The target is the DNA mimic protein DMP19 C-terminal domain-containing protein from Leptospira adleri.

Target sequence: MNFDSDFIGGYMIKTISGYFRRIVYKLFDFSDFTKEKNRQVSFIIDDSFIDNVENGSFEIIEPLWWAINVYEGEEEYIEDLKGFSNEQKFLFAIHRYSAEVNNGGHDQFFFNSSGIVAEDALEGFRKIGLDENYNILKESMDRLGGKPFKDRDKRTIQLEESKALFDDLDDLFYKTDLEEKLRDFIIMNRNQFYFIGTFDAPSY

Starting binder sequence: GELARLQEEFLEKLVRFLVESAAEERIDVDEALHLRRQGMALGFTQADFREIIDIAFALVENPGEGARAYEEFRERLRAR

Predicted complex (target, then binder):
């Protein structure tokens, strides 16, 4: 481990609040969890699955949610995506983006590891014809100063230096409704969403 | 061996994540849970995670002490 200015130098020495400490300890508390094992989950995305109204756009790309590593940088992200269609990639990226914005706005999206999907989500909105969502995301990227870095550390610096605020774009996003167009796109391109595979998924 | 190398790479990755999170007092919960799963798969115990968290917090609050604690943990890890 290198403790030079590149590791610590971007952050001030500070006292960490007791509240934050408790959050972190709780996230890494797994007292009964040594008995848990990953379970194998099989995904079969076929015409029957796609046509079932109980399955939303998320369920149709759920295999990508477990398969695509957004936490280990650009090379891993691109490599993992090679097993999937561009159409699957667009839906996956849009769902990652939407989840972050719904939880903590565009500021959270760019701060978190899921921000690596930004350009794929933007192209997805364009391809699907979700023009308002395209404009919202594009404007957020313009405020950031351009294309968000895929490298999370660099993107965090980009976010901080931009001084960008996104509250108005967040409010616009919350008024949009993606699901109908996402499902229509899946139905029109169903041969690009077929999947069969098994993954080790966390037990709950 | 290969396990020891993976454990040391993971240790560095986890400490970087925790230091950044602590410095900003912002944490990506999904990434934290992802890292927890990775560490457990590599044989890190709950006591290990607690000590690593304390090391990361020390690196932010008292870098000299944090760095010493990190190196002591890394040496113990190699000895396993």
């Amino acid at each position: 481990m290198n403790f030079d200015s590149d590791f610590i130098g971007g952050y001030m020495i500070k006292t960490i609040s007791g509240y934050f400490r408790r959050i972190v300890y709780k996230l890494f508390d797994f007292s009964d969890f040594t008995k848990e094992k990953n379970r194998q989950v099989s995904f079969i995305i076929d015409d029957s699955f796609i046509d079932n109204v109980e399955n939303g756009s998320f369920e149709i790309i759920e295999p990508l949610w477990w398969a695509i590593n957004v936490y280990e940088g650009e090379e891993e992200y691109i490599e993992d995506l090679k097993g999937f269609s561009n159409e699957q990639k667009f839906l996956f990226a849009i769902h990652r983006y939407s989840a972050e914005v719904n939880n903590g706005g565009h500021d959270q999206f760019f701060f978190n590891s899921s921000g690596i999907v930004a350009e794929d989500a933007l192209e997805g909105f364009r391809k699907i014809g979700l023009d308002e969502n395209y404009n919202i995301l594009k404007e957020s990227m313009d405020r950031l100063g351009g294309k968000p870095f895929k490298d999370r550390d660099k993107r965090t610096i980009q976010l901080e230096e931009s001084k960008a605020l996104f509250d108005d774009l967040d409010d616009l996003f919350y008024k949009t409704d993606l699901e109908e167009k996402l499902r229509d796109f899946i139905i029109m391109n169903r041969n690009q969403f077929y999947f069969i595979g098994t993954f080790d998924a966390p037990s709950y | 061996g290969e396990l020891a190398r993976l454990q040391e790479e993971f240790l560095e990755k986890l400490v970087r994540f925790l230091v950044e999170s602590a410095a900003e007092e912002r944490i990506d919960v999904d990434e934290a849970l992802h890292l927890r799963r990775q560490g457990m798969a590599l044989g890190f115990t709950q006591a290990d995670f607690r000590e690593i968290i304390d090391i990361a917090f020390a690196l932010v609050e008292n870098p000299g002490e944090g760095a010493r604690a990190y190196e002591e943990f890394r040496e113990r890890l190699r000895a396993r």

All structures here are computed, and every effect on binding is a prediction drawn from a model's assessment of the interface, not a measurement.

## Design 1: Q38N and E61D

Problem: What happens when the starting binder, our first incumbent, takes Q38N in helix 2 and E61D in helix 3?

Solution: The pair is predicted to be neutral, and the incumbent stays. Each edit shortens a side chain by one carbon. Position 38 only grazes target E72 in either form. D61 keeps the salt bridge to target R21 but gives up contact with target T15 and I16, including a hydrogen bond to the I16 backbone. Those contacts appear dispensable.

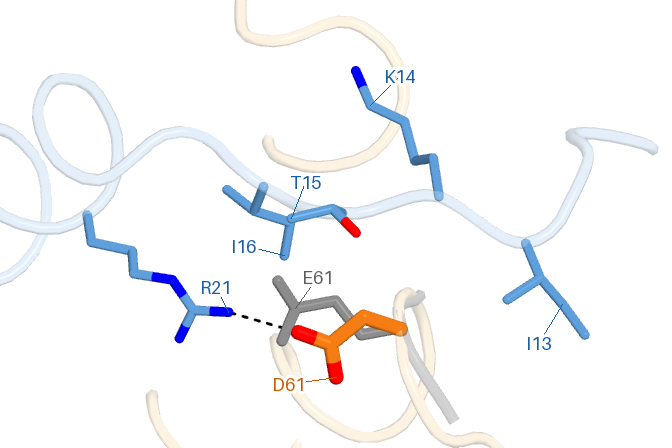
Binder edit E61D near target T15, I16 and R21, with the old side chain in gray, the new one in orange and target residues in blue. Only one of the repeated predictions is pictured each time, with dashes for its possible hydrogen bonds; the discussion ignores those that don't recur across predictions.

## Design 2: A22S and E24R

Problem: How does the binder fare with A22S and E24R, both in helix 1?

Solution: The result is a large predicted gain, and this design becomes the incumbent. Position 22 rests against target I16 as either alanine or serine. E24 lay against target Y11 and F111, with its negative charge close to target E160. R24 forms a salt bridge with E160, hydrogen-bonds to Y11 and touches F111 and T156. Turning repulsion into attraction is the likeliest explanation, though this design alone cannot separate the two edits.

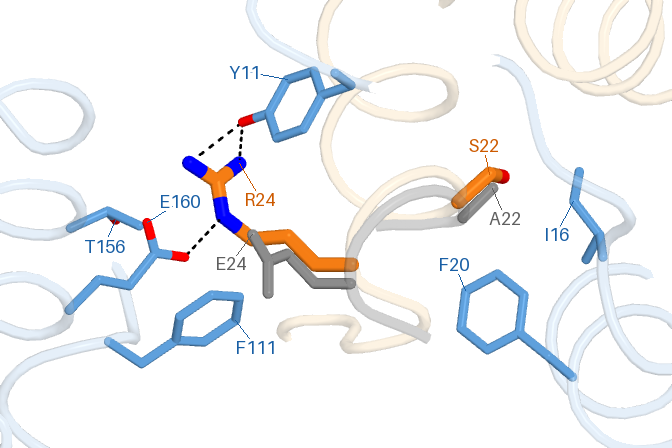
Binder edits E24R and A22S with target Y11, I16, F111, T156 and E160.

## Design 3: E31L

Problem: What does E31L, in helix 2, do to the interface?

Solution: It is predicted to be beneficial and is carried forward with S22 and R24. E31 touched target Y71 and hydrogen-bonded to target S113. Leucine gives up that bond, stays against Y71 and also meets target R152, which now forms a salt bridge with binder D28. A nonpolar side chain plausibly suits the tyrosine ring and the carbon stretch of the arginine better than a carboxylate does.

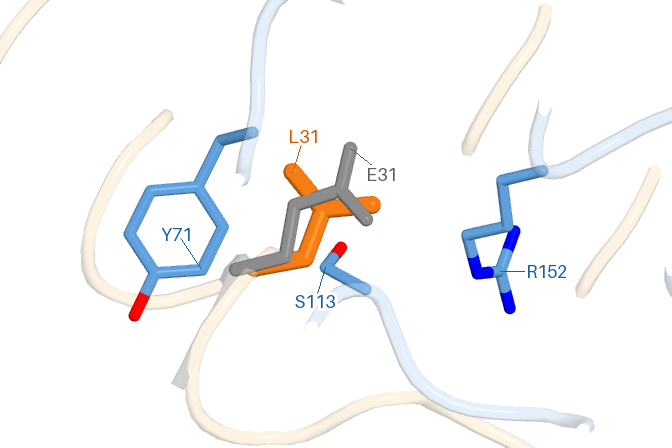
Binder edit E31L with target Y71, S113 and R152.

## Design 4: R24Q and M40I

Problem: How do R24Q in helix 1 and M40I in helix 2 compare with the incumbent?

Solution: Together they are predicted to be deleterious, so neither is kept. In the incumbent, R24 lies along target T156 and E160 and pairs with the charge of E160. Uncharged Q24 loses these contacts and hydrogen-bonds to target Y11 instead. Position 40 touches target F30 before and after. The missing salt bridge is the more likely cause, but M40I may contribute.

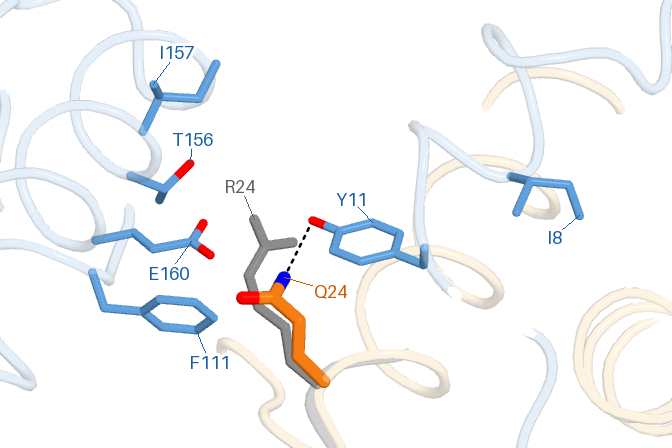
Binder edit R24Q with target Y11, T156 and E160.

## Design 5: L31T

Problem: What follows from L31T in helix 2?

Solution: A loss is predicted, and L31 stays. Threonine hydrogen-bonds to target S113, as the original glutamate did, but lacks leucine's contacts with target Y71 and R152. Binder D30 also loses touch with Y71. The hydrogen bond seems a poor trade for the nonpolar surface that a longer side chain covers.

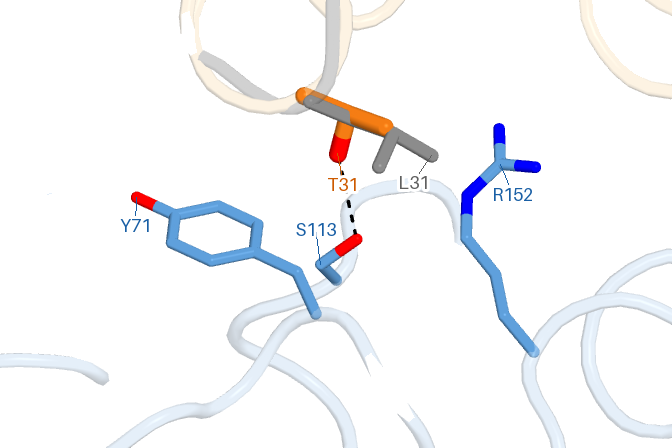
Binder edit L31T with target Y71, S113 and R152.

## Design 6: E12Q and F49N

Problem: What is the effect of combining E12Q in helix 1 with F49N in helix 3?

Solution: The predicted effect is neutral, leaving the incumbent in place. Position 12 shifts from target M1 to target F7. N49 still touches target F28 and F30, as the phenylalanine did, and adds a hydrogen bond to the F28 backbone. Binder R36 gains one to the backbone of target D29. These bonds may offset the removal of an aromatic ring from a hydrophobic patch.

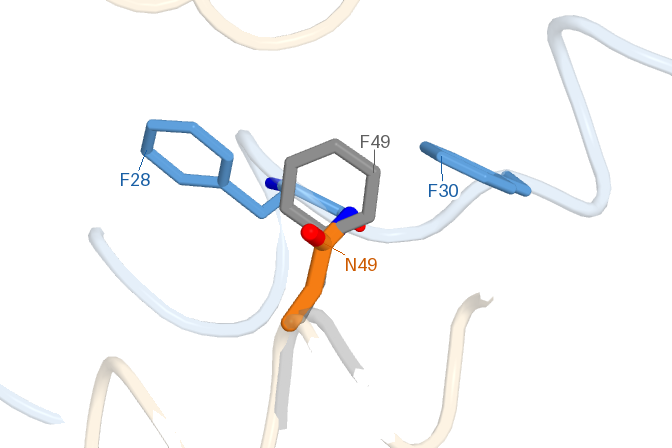
Binder edit F49N with target F28 and F30.

## Design 7: E61H

Problem: How does the interface respond to E61H in helix 3?

Solution: Predicted binding is about the same, and the edit is not adopted. H61 only skims target I13, K14 and T15, losing glutamate's hydrogen bond to the target I16 backbone and its salt bridge to target R21. Binder E25 also loses its salt bridge to target K14. Alongside design 1, this suggests that position 61 matters less than its contacts imply.

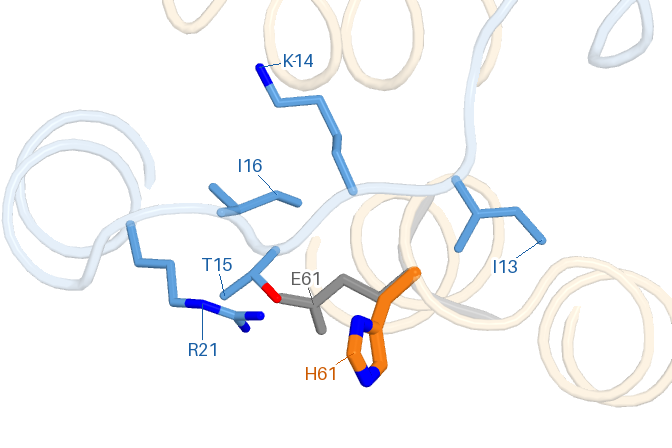
Binder edit E61H with target I13, K14, T15, I16 and R21.

## Design 8: S22A and I52V

Problem: What comes of S22A in helix 1 together with I52V in helix 3?

Solution: This combination is predicted to be neutral, so the incumbent keeps S22 and I52. Alanine sits against target I16 just as serine does, and position 52 has no consistent target contact in either form. Binder F57 regains a contact with target F20. Since undoing A22S has no apparent cost here, E24R probably accounts for the gain in design 2.

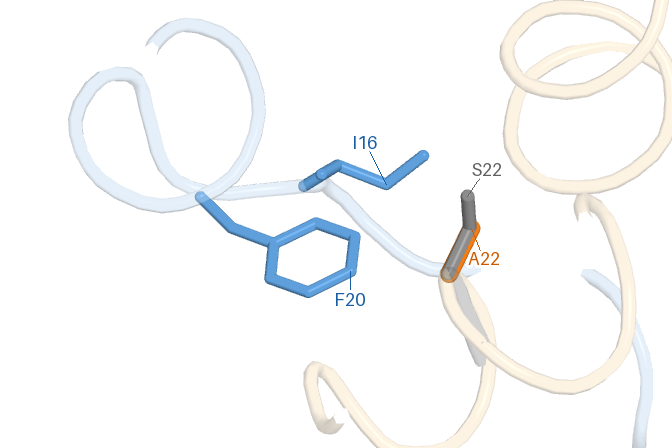
Binder edit S22A with target I16 and F20.

## Design 9: M40W

Problem: What happens with M40W in helix 2?

Solution: Neither a gain nor a loss is predicted, and M40 remains. Methionine touches target F30, whereas tryptophan lies against target F33. Elsewhere, binder P63 picks up target I8 and binder Q46 loses some contact with target D29. Exchanging one aromatic partner for another appears to be an even trade. This tolerance also points toward R24Q as the trouble in design 4.

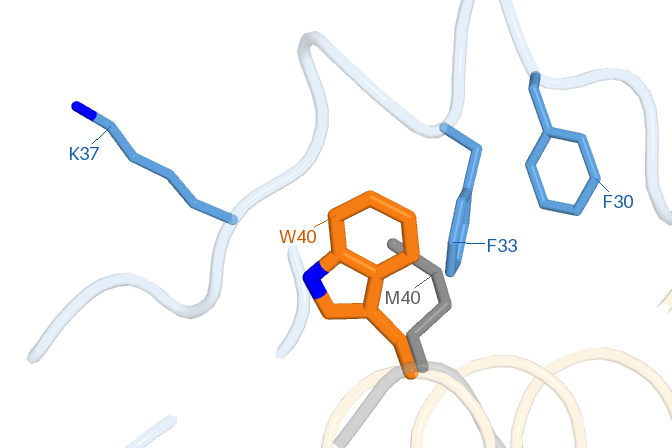
Binder edit M40W with target F30, F33 and K37.

## Design 10: R26M

Problem: How does R26M, in the loop between helices 1 and 2, affect the design?

Solution: The edit is predicted to be strongly deleterious and is discarded. R26 lies against target F111 and forms a salt bridge with target D107. Methionine, also long and flexible, preserves the F111 contact but has no charge to offer D107. With no other contact changing, the comparison suggests that this salt bridge is a major anchor.

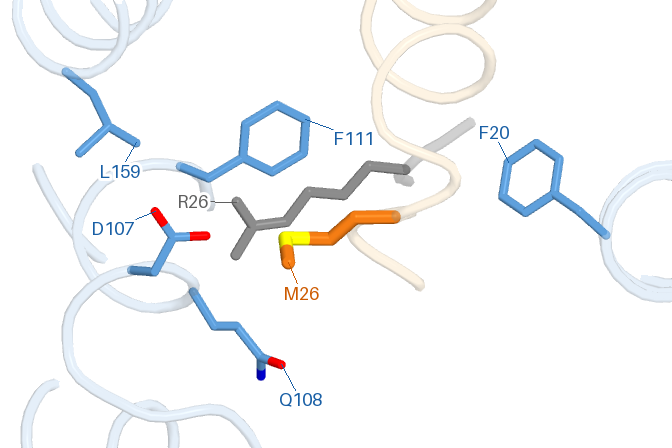
Binder edit R26M with target D107, Q108 and F111.

## Design 11: Q46G

Problem: What is the outcome of Q46G in helix 3?

Solution: It is neutral in the prediction, and the incumbent stands. Q46 hydrogen-bonds to target D29 and touches target F30. Glycine, with no side chain, makes only glancing contact with target F30 and F33. The glutamine's interactions seem to add little, perhaps because water can satisfy the same polar groups.

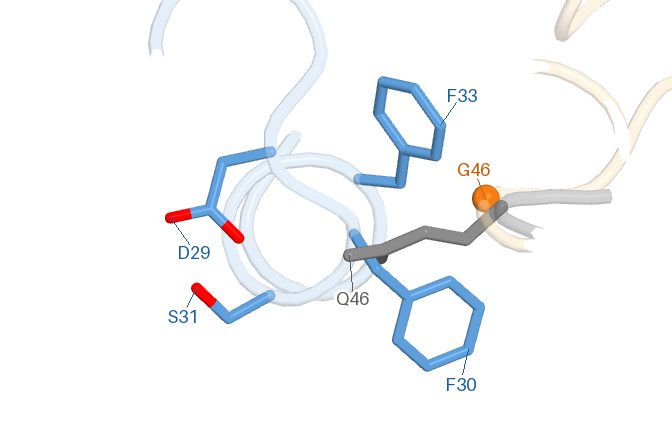
Binder edit Q46G with target D29, F30 and F33.

## Design 12: L31D

Problem: How does L31D in helix 2 compare with the incumbent?

Solution: Aspartate brings a predicted loss, so leucine is retained. D31 touches target Y71 and hydrogen-bonds to target S113, but loses leucine's contact with target R152. The salt bridge from binder D28 to R152 disappears too. Glutamate, threonine and aspartate all bond to S113 and all trail leucine, which suggests that nonpolar contact spanning Y71 and R152 is worth more.

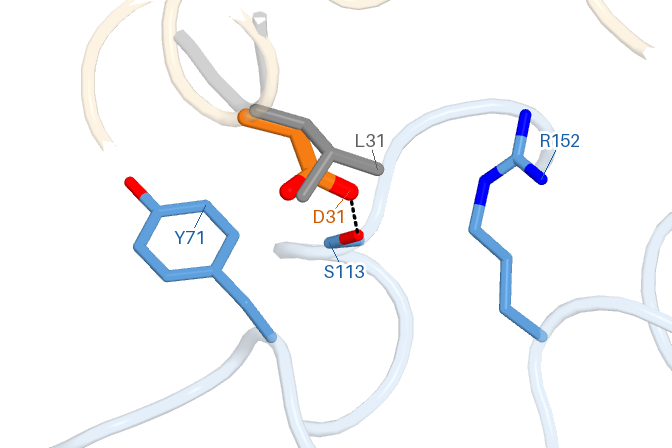
Binder edit L31D with target Y71, S113 and R152.

## Design 13: R24H and R36Y

Problem: What results from R24H in helix 1 paired with R36Y in helix 2?

Solution: The pair is predicted to be deleterious, and both arginines stay. H24, shorter and mostly uncharged, touches target Y11 but loses target T156 and the E160 salt bridge. Y36 keeps target F28 and F30 and exchanges F33 for T34, but lacks arginine's hydrogen bonds to target Y204 and the L27 backbone. Either edit could be responsible, although the change at position 24 echoes design 4.

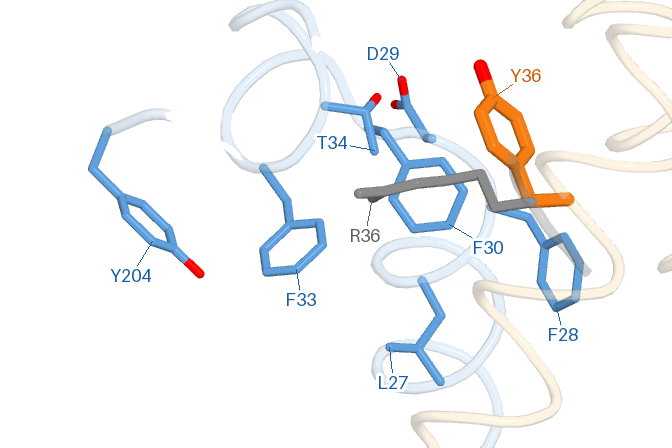
Binder edit R36Y with target L27, F28, F30, F33, T34 and Y204.

## Design 14: E12D

Problem: What does E12D in helix 1 change?

Solution: The prediction is neutral, and E12 is kept. The shorter aspartate only brushes target M1, which glutamate rested against. Binder Y70 also loses M1, while binder R36 gains a salt bridge to target E36. As in design 6, contact between position 12 and the target's N-terminus appears to count for little.

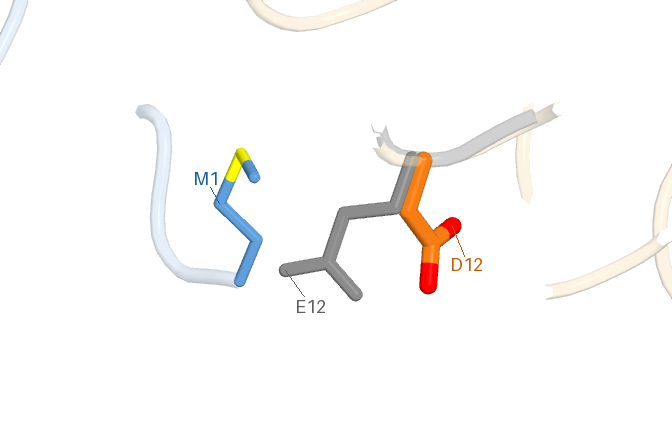
Binder edit E12D with target M1.

## Design 15: Q46R

Problem: How does the binder fare with Q46R in helix 3?

Solution: This edit is predicted to be neutral and is not carried forward. Arginine replaces the hydrogen bond to target D29 with a salt bridge and loses contact with target F30. Glycine, glutamine and arginine all fare alike here, so a new charge pair need not help. The contacts alone do not explain why this one counts for so much less than that of binder R26.

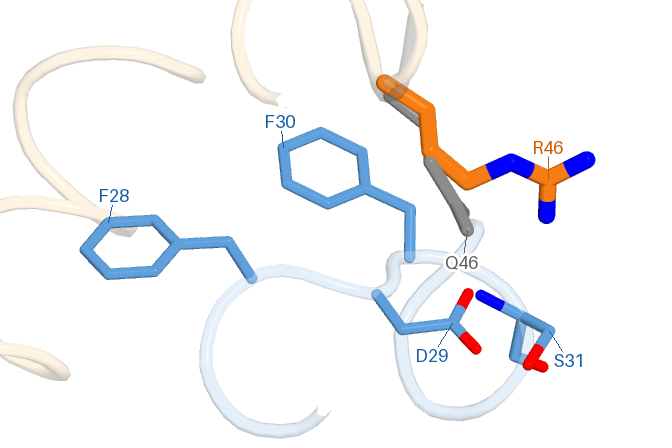
Binder edit Q46R with target D29 and F30.

## What this target wants

The best design overall is design 3, carrying A22S, E24R and E31L, a large predicted gain over the start.

Final binder sequence: GELARLQEEFLEKLVRFLVESSARERIDVDLALHLRRQGMALGFTQADFREIIDIAFALVENPGEGARAYEEFRERLRAR

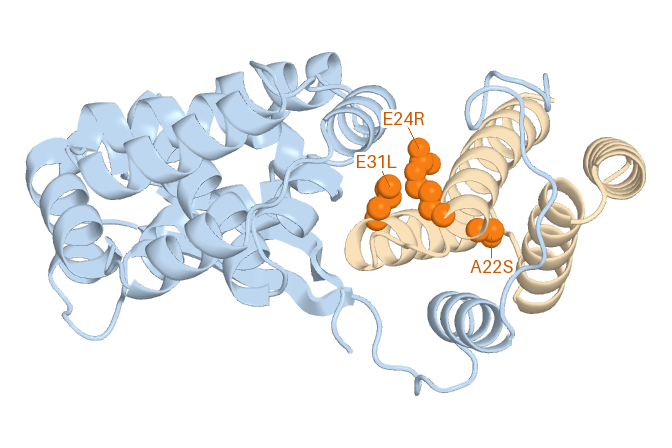
The final complex, with the target in pale blue, the binder in pale orange and side chains that differ from the start as orange spheres.

The predictions favor long, positively charged side chains at binder positions 24 and 26, facing target E160 and D107. The evidence is most direct for R26, since R24 is only ever changed alongside another residue. At binder position 31 they favor a nonpolar side chain, leucine, against target Y71 and R152.

Around these sites, binder L14, L18, I27, I53 and F57 cover a hydrophobic target surface that includes F20, V24, Y25, L27 and F28, though no edit tests them. Binder R36 may matter but is never changed alone. Binder positions 12, 22, 38, 40, 46, 49, 52 and 61 appear to tolerate the neutral edits described, some tried only in pairs.

The predictions argue against removing the charge at 26, placing an acidic or uncharged residue at 24, and trading leucine at 31 for a polar residue that hydrogen-bonds to target S113.